Swaps in a minibinder against tRNA (cytidine(34)-2'-O)-methyltransferase

The surface that the binder covered on tRNA (cytidine(34)-2'-O)-methyltransferase was a largely nonpolar stretch of helices, bordered by arginines and a proline-containing loop. The binder was a 64-residue, two-helix minibinder. All structures and binding effects here were computed, and would need experiments to confirm them.

Target sequence: MNELRIALYQPDIPGNTGTILRLAACLGLAVDIIEPAGFDLSDRNLKRAGMDYIAAVTLTRHVNWERFETWRAESGRRLVLASTKAAEPYTRFEFRADDILLFGRESAGVPDHVHDRADARILIPMAPGQRSLNIAMASAMIVGEAIRQTGAF

Starting binder: MSVKFSPEYRKLLIELYNSSRKLLKLLRKAIKKIKDPKDKKEMAKFIKTFAENVKQIAEIIKKN

The two are predicted to dock like this:
């Protein structure tokens, strides 16, 4: 299993979460959900969305940011935030094999205190005429580059 | 107004393209392992959209 992890901050669009879980299953990545989600994350709802075969994905739900951050700090893993406010393009960032790649809410990103606590902040350079990327697409691009750099697959 | 890209920005887009192409190859291999027809269909749809995005990056690079 790849040691990279995807973390989703209070995800609010179930279709995007489902797509990211499928991506993680395909790529062998664990996923952290930082609750509360904007939809019900019960095992029943995940299965109803067609995610029951993604049960091989290691999914950890953290009751809030503070419990996630306590866990992350104890693990010694670096927290790398994808943010439109960041200056460093993700293709120029040096990923580590055990990074946690954090993605914010589709509608609102992350609060300032989460943004400031991240160990690193990276962005996807926007193509001309584009205003934002779908979070599942952004996750794929960043995770793909992290896997390319770290050679884990 | 169409502004020509700086050499640095153009290089950045080429990096994005190359990185995304490698993931696309990986996903096309990985989807073959999916047994559930519904999961396979949803992943195929995502891969198609991702491939279209990668193609758009290539077209932007070519045009500018």
């Amino acid at each position: 299993m790849n040691e990279l992890r995807i973390a989703l901050y209070q995800p609010d669009i179930p279709g995007n979460t489902g797509t990211i879980l499928r991506l993680a299953a395909c790529l062998g990545l664990a996923v952290d959900i930082i609750e509360p989600a904007g939809f019900d994350l019960s095992d029943r709802n995940l299965k109803r969305a067609g995610m029951d075969y993604i049960a091989a994905v290691t999914l950890t739900r953290h009751v809030n940011w503070e419990r996630f951050e306590t866990w992350r700090a104890e693990s010694g893993r670096r927290l790398v935030l994808a943010s439109t406010k960041a200056a460093e393009p993700y293709t120029r960032f040096e990923f580590r094999a055990d990074d946690i790649l954090l993605f914010g809410r589709e509608s609102a990103g992350v609060p300032d205190h989460v943004h400031d606590r991240a160990d690193a902040r990276i962005l996807i350079p926007m193509a001309p005429g584009q205003r934002s990327l779908n979070i599942a697409m952004a996750s794929a691009m960043i995770v793909g580059e992290a896997i390319r750099q770290t050679g884990a697959f | 107004m169409s502004v020509k890209f700086s050499p640095e920005y153009r290089k950045l887009l080429i990096e994005l393209y190359n990185s995304s192409r490698k993931l696309l190859k990986l996903l096309r291999k990985a989807i073959k392992k999916i047994k559930d027809p519904k999961d396979k269909k949803e992943m195929a749809k995502f891969i198609k959209t991702f491939a279209e995005n990668v193609k758009q990056i290539a077209e932007i690079i070519k045009k500018n």

Binder helix 1 ran from target P128 and R92 past Y90 and G144 to C26. Helix 2 lay across target R22, M137 and A140. Each mutant was made from the baseline, the best design up to that point.

The first mutant combined L13M, at a helix 1 position with no steady target contact, and T49D, where a helix 2 threonine rested on target M137. The verdict on the pair was improved predicted binding, and both swaps entered the baseline. M13 reached target P125, D49 only grazed target M137, and binder I60 met target A127. The longer, flexible methionine may have added useful nonpolar contact, though neither swap was tested alone.

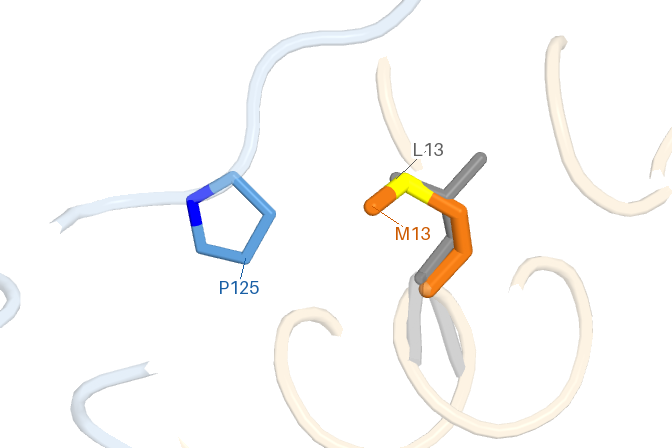
L13M beside target P125, with the old side chain gray, the new one orange and the target blue. Throughout, dashed lines are the polar contacts of just the one model drawn; the description keeps to bonds found in a majority of the models.

Next came E15Q and E42D. Binder E15 had a hydrogen bond to target T91 and a salt bridge to target R92, while E42 lay against target R22. Per the model, these swaps probably impaired recognition severely. No reliable bound arrangement emerged, so there were no new contacts to read. Removing the charge that paired with R92 was a plausible cause.

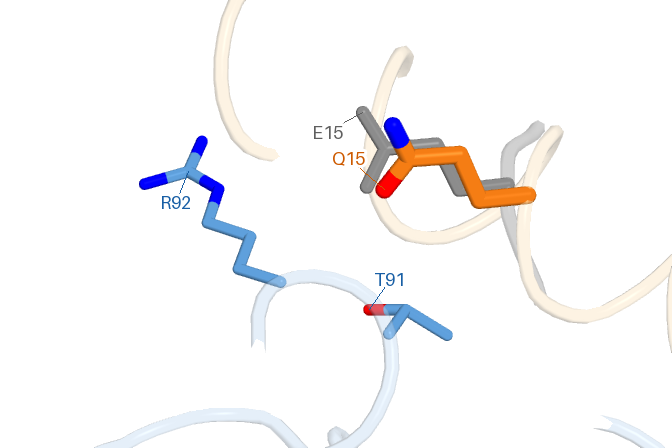
E15Q with target T91 and R92.

F46T replaced a helix 2 ring seated among target T19, A136, M137 and A140. Carrying this swap, the modelled complex appeared far less stable than the baseline. The binder could not be placed with confidence. A small, polar threonine presumably could not cover that mostly nonpolar patch.

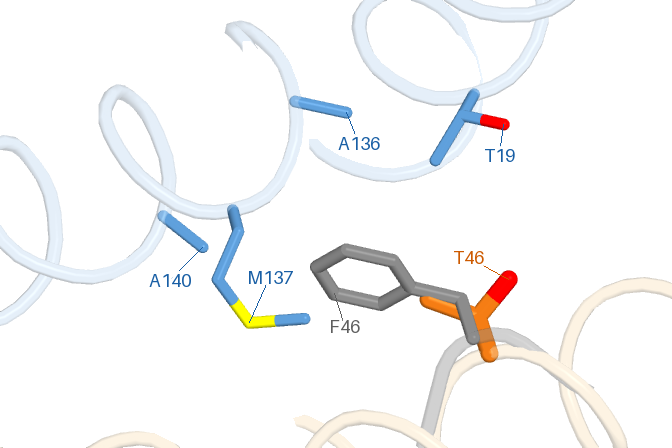
F46T laid onto the earlier design's pose, with target T19, A136, M137 and A140.

E15D, D36E and E42K were tried together. E15 had held target T91 and R92, loop residue D36 sat near target D52, and E42 touched target R22. The combination hurt predicted binding. D15 still touched T91 but lost the hydrogen bond and salt bridge, probably for lack of reach. E36 and K42 lay against like charges, D52 and R22 respectively, which may have added to the cost.

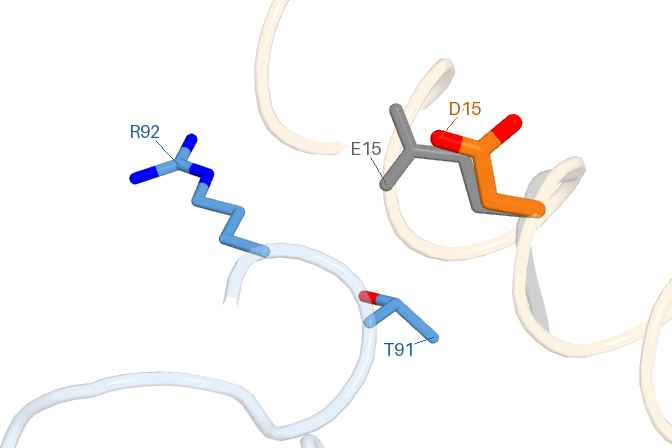
E15D with target T91 and R92.

S20N changed a serine that skimmed target Y90 and M141, and came with D36E near target D52. Swapped into the baseline, the pair did not appreciably alter computed binding and was not kept. N20 hydrogen-bonded to Y90 and touched M141, and E36 stayed near D52, while binder E15 lost its hold on target T91. The gain and loss may have cancelled.

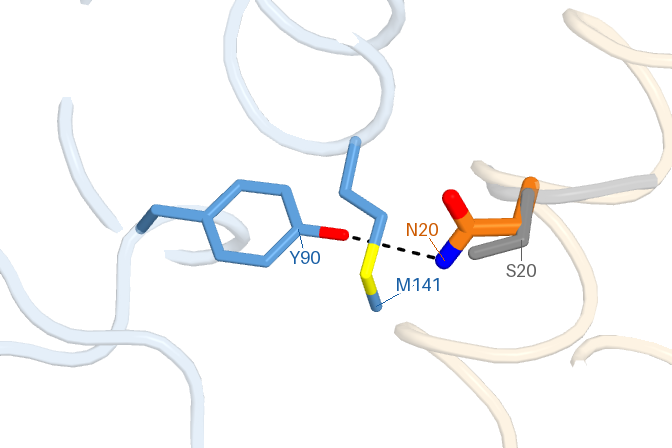
S20N with target Y90 and M141.

Another mutant paired L16F with I34L. L16 had nestled against target Y90, T91 and P125, and loop residue I34 against target C26 and Y53. The computed verdict was reduced binding. F16 lost T91 and L34 lost Y53. Binder Y9 also lost a hydrogen bond to the target A127 backbone, and binder L23 parted from target L27, suggesting that the bulkier ring had nudged helix 1.

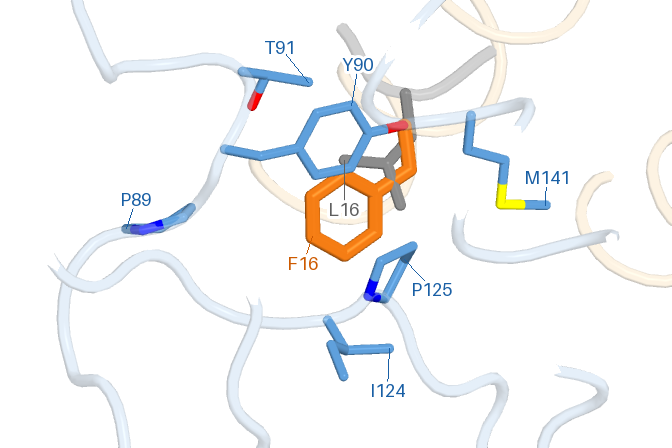
L16F among target residues including Y90, T91 and P125.

L16Y, at the same site, came with D39E and D49F. D39 had a salt bridge to target R22 and a hydrogen bond to the target Y53 backbone, while D49 scarcely reached target M137. Per the model, the trio probably impaired recognition. Y16 traded target T91 for I124 and M141, and F49 settled on M137, but E39 lost both polar links. Binder Y9, L23 and L27 also lost contacts, so the added bulk apparently did not repay what was disturbed.

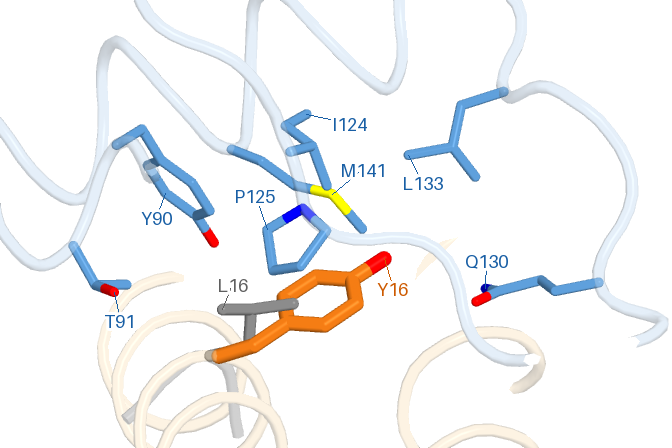
L16Y among target residues including Y90, I124, P125 and M141.

F46W enlarged the ring that sat on target T19, A136, M137 and A140. With tryptophan there, the predicted complex appeared much less stable than the baseline. W46 reached target L23 but left A136, and binder F50 came off A140. The site seemed to select for shape as well as hydrophobicity.

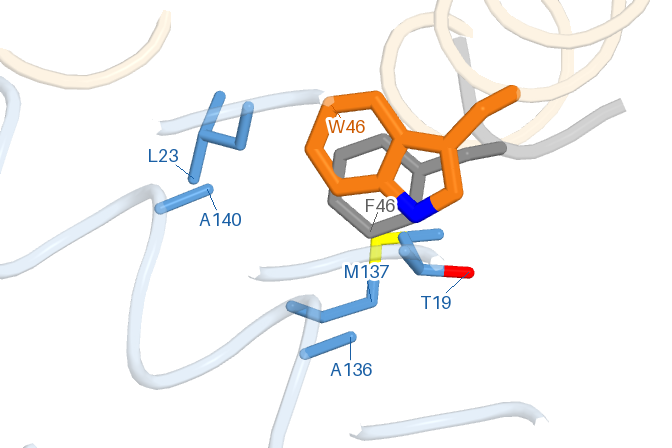
F46W with target T19, L23, A136, M137 and A140.

L12K, I34L and E42S followed. L12 had lain among target P89, R92 and P125, I34 on target C26 and Y53, and E42 on target R22. These swaps badly hurt predicted binding, and the model found no dependable placement. A lysine between prolines and beside an arginine was a likely liability, though its share could not be separated.

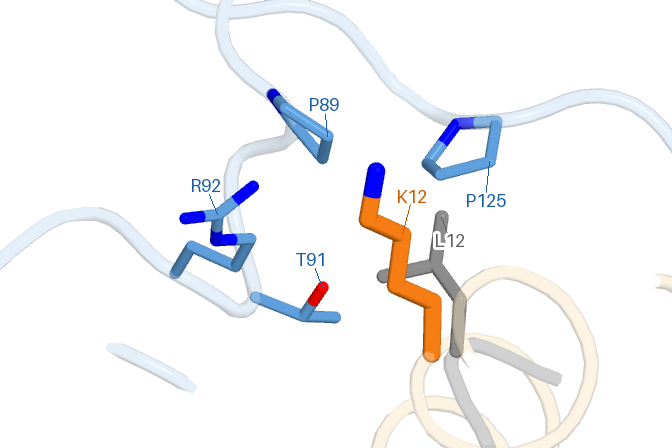
L12K with target P89, T91, R92 and P125.

E15L, on its own, replaced the glutamate bonded to target T91 and R92. Swapped into the baseline, it sharply impaired computed binding. L15 still touched T91 but could form neither the hydrogen bond nor the salt bridge, which pointed to the carboxylate as the valuable part.

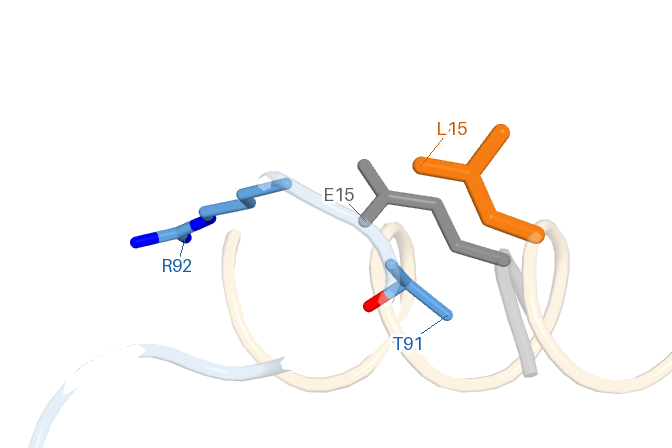
E15L with target T91 and R92.

E15Y replaced the same glutamate, alongside K38N at a lysine that brushed target R48 and G50. The verdict was greatly reduced predicted binding. Y15 touched target T91 and hydrogen-bonded to target E145 and R148, while N38 hardly met target R22. The new hydrogen bonds apparently could not replace the pairing with target R92.

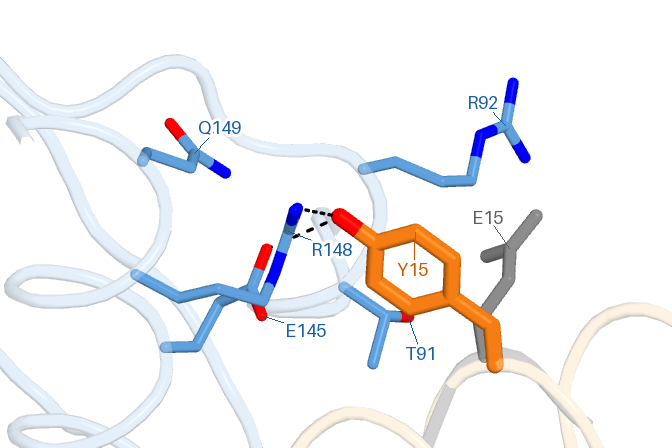
E15Y with target T91, R92, E145, R148 and Q149.

L16H was a single swap of the leucine against target Y90, T91 and P125. Per the model, it probably enhanced recognition, and it joined the baseline. H16 hydrogen-bonded to Y90 and fitted against target I124, P125 and M141, although binder Y9 lost its bond to target A127. Tyrosine had reached the same residues without bonding to Y90, so a compact ring with a well-placed polar atom seemed to be the advantage.

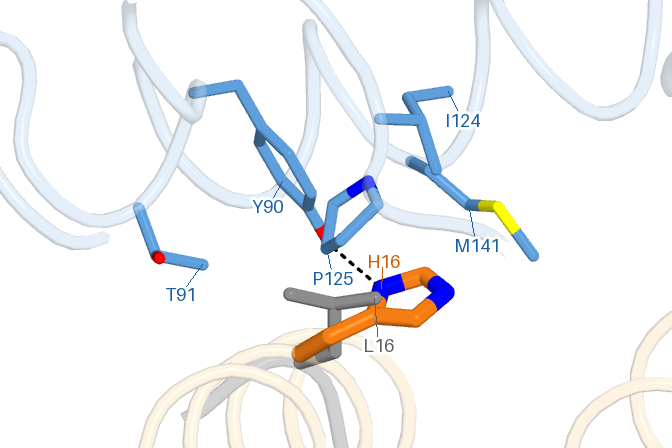
L16H with target Y90, T91, I124, P125 and M141.

The next mutant carried L12A, M13L and H16V. All three old residues touched target P125, with L12 also on target P89 and R92 and H16 bonded to target Y90. The modelled complex appeared less stable than the baseline. A12 made only glancing contact, L13 kept P125, and V16 lost the hydrogen bond along with target I124 and M141. The smaller side chains probably underfilled the site, despite contacts gained by binder F5 and Y9.

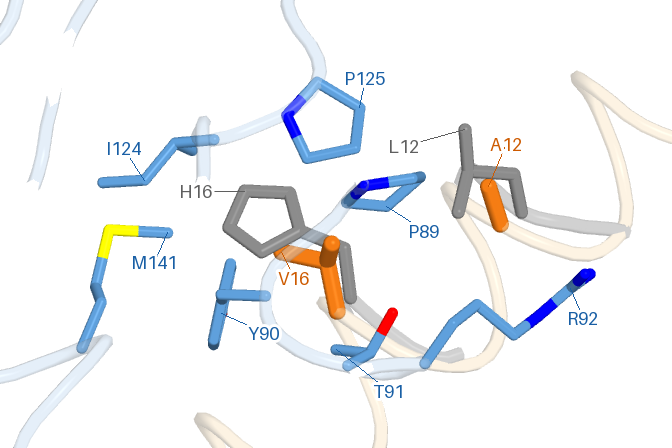
H16V and L12A among target residues including P89, Y90, R92 and P125.

K63E reversed a charge near the binder's C-terminus, where the lysine had no lasting target contact. It made essentially no difference to predicted binding and was not kept. E63 found no partner either, which probably explained the indifference.

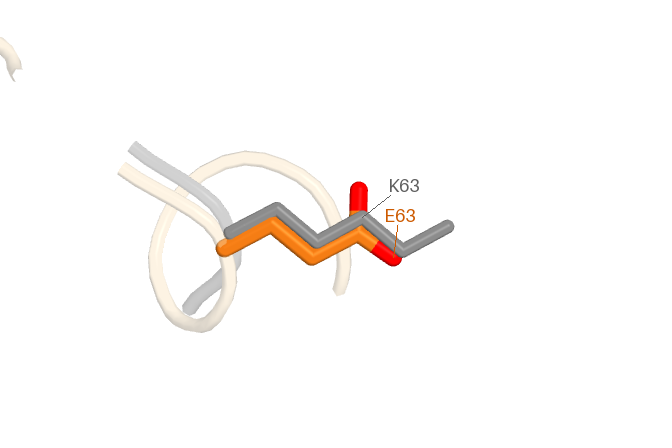
K63E, with no target residue close enough to draw.

Y9F, L23T and I60D came together. Y9 had hydrogen-bonded to the target M126 backbone, binder L23 lay on target A140 and G144, and I60 on target A127. Swapped into the baseline, the set boosted computed binding, and all three were carried forward. F9 lay against target P125 and A127, T23 kept only G144, and D60 stayed on A127. Binder L26 gained target I147 and binder K33 gained target F153. A smaller residue at 23 may have let helix 1 settle closer, but no single swap could be credited.

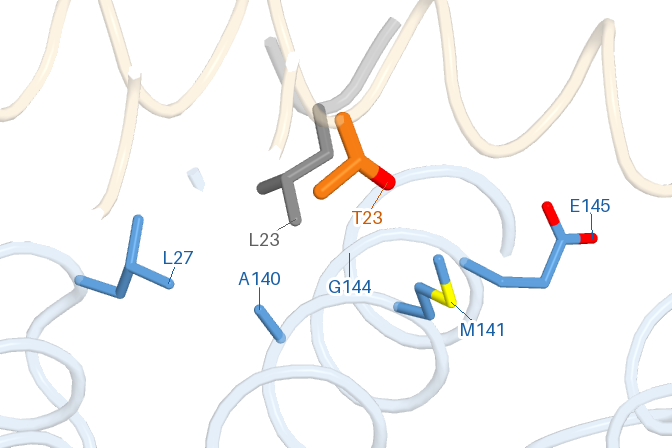
Binder L23T with target L27, A140, M141, G144 and E145.

E8K, K11R and D39R made the binder more positive. E8 had a salt bridge to target R92, which K11 grazed, and D39 paired with target R22 and touched target Y53. The computed verdict was roughly unchanged binding, so the baseline stood. K8 lost its partner, R11 sat near R92's like charge, and binder K33 left target F153. New salt bridges, from R39 to target D52 and from binder E42 to R22, may have compensated.

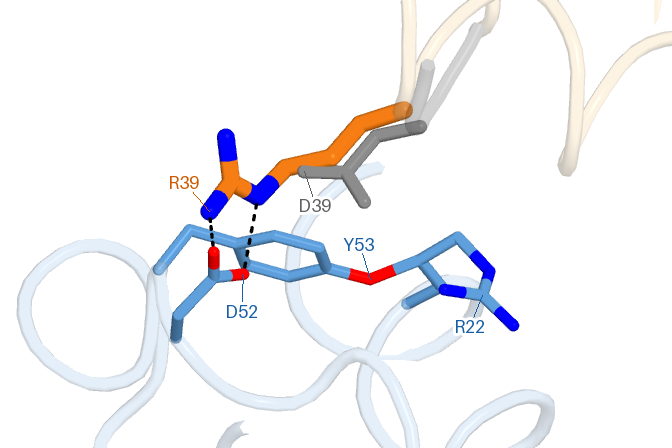
D39R with target R22, D52 and Y53.

E15R, F46L and F50W altered the glutamate at target T91 and R92, the ring on target T19, A136, M137 and A140, and its neighbour on target M137, A140 and M141. Per the model, they probably weakened recognition a great deal. R15 kept only a touch on T91, L46 kept only T19, and W50 lost M141. Losses at 15 and 46 fitted the earlier single swaps, leaving the effect of W50 uncertain.

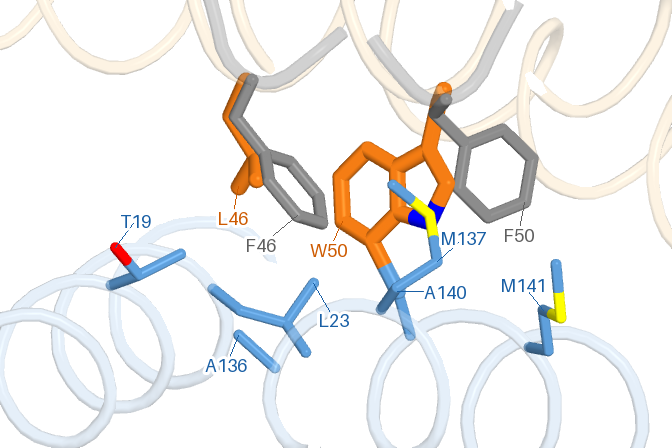
F50W and F46L with target T19, L23, A136, M137, A140 and M141.

K11A and E42W replaced a lysine at the fringe of target R92 and the glutamate resting on target R22. Carrying both, the predicted complex appeared about as stable as the baseline, and neither was kept. A11 remained marginal, W42 lay on R22, and binder E15 added contact with R92. Position 42 seemed not to need its charge.

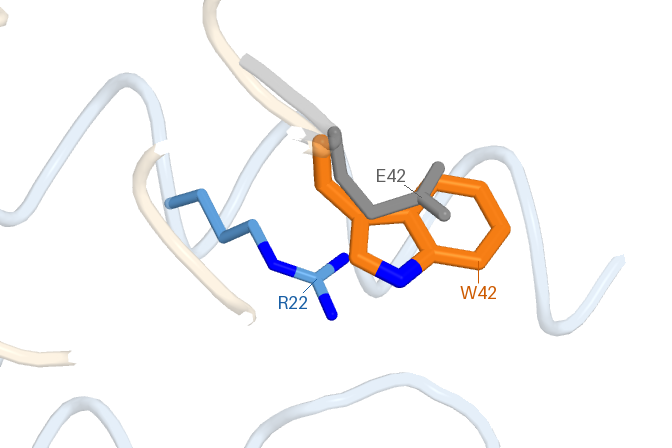
E42W with target R22.

F9I and K22R changed the ring on target P125 and A127 and the lysine alongside target R148. The pair left predicted binding about the same and was not adopted. I9 only brushed target P128, but binder F5 gained P128 and binder M13 gained target M126, perhaps making up the difference. R22 of the binder kept the like-charge contact with R148.

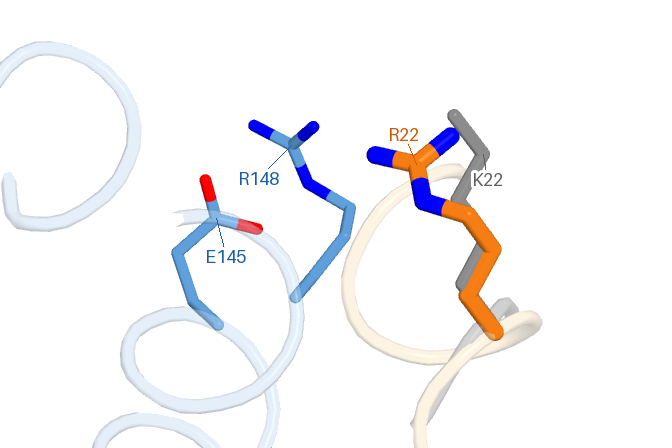
Binder K22R with target E145 and R148.

The best design overall carried Y9F, L13M, L16H, L23T, T49D and I60D. Its predicted binding was far better than that of the starting binder, and its interface was modelled with confidence.

Final binder: MSVKFSPEFRKLMIEHYNSSRKTLKLLRKAIKKIKDPKDKKEMAKFIKDFAENVKQIAEDIKKN

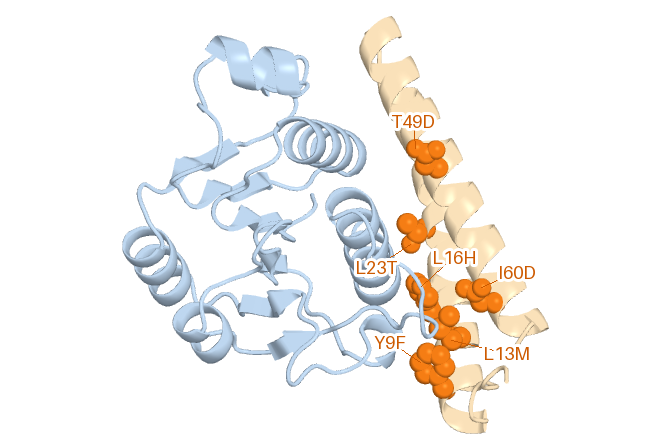
The whole final complex, with the target pale blue, the binder pale orange and the side chains that differ from the start as orange spheres.

The predictions favored, above all, glutamate at binder position 15, facing target T91 and R92, and phenylalanine at 46, on the patch around target A136, M137 and A140. Every mutant that altered either fared worse. They also favored histidine at 16, bonded to target Y90. With less certainty, because those swaps came in groups, they favored leucine at 12, methionine at 13 and phenylalanine at 9 around target P125, threonine at 23 over target G144, and a retained F50 beside F46. Binder positions 8, 11, 39, 42 and 63 tolerated changes of charge in at least one combination.

The choices to avoid, by these predictions, were a shorter, neutral or positive residue at 15 and a smaller or larger one at 46, and probably also lysine or alanine at 12 and phenylalanine, tyrosine or valine at 16. Added bulk or new hydrogen bonds did not rescue modelled binding once the salt bridge from E15 or the fit of F46 was lost.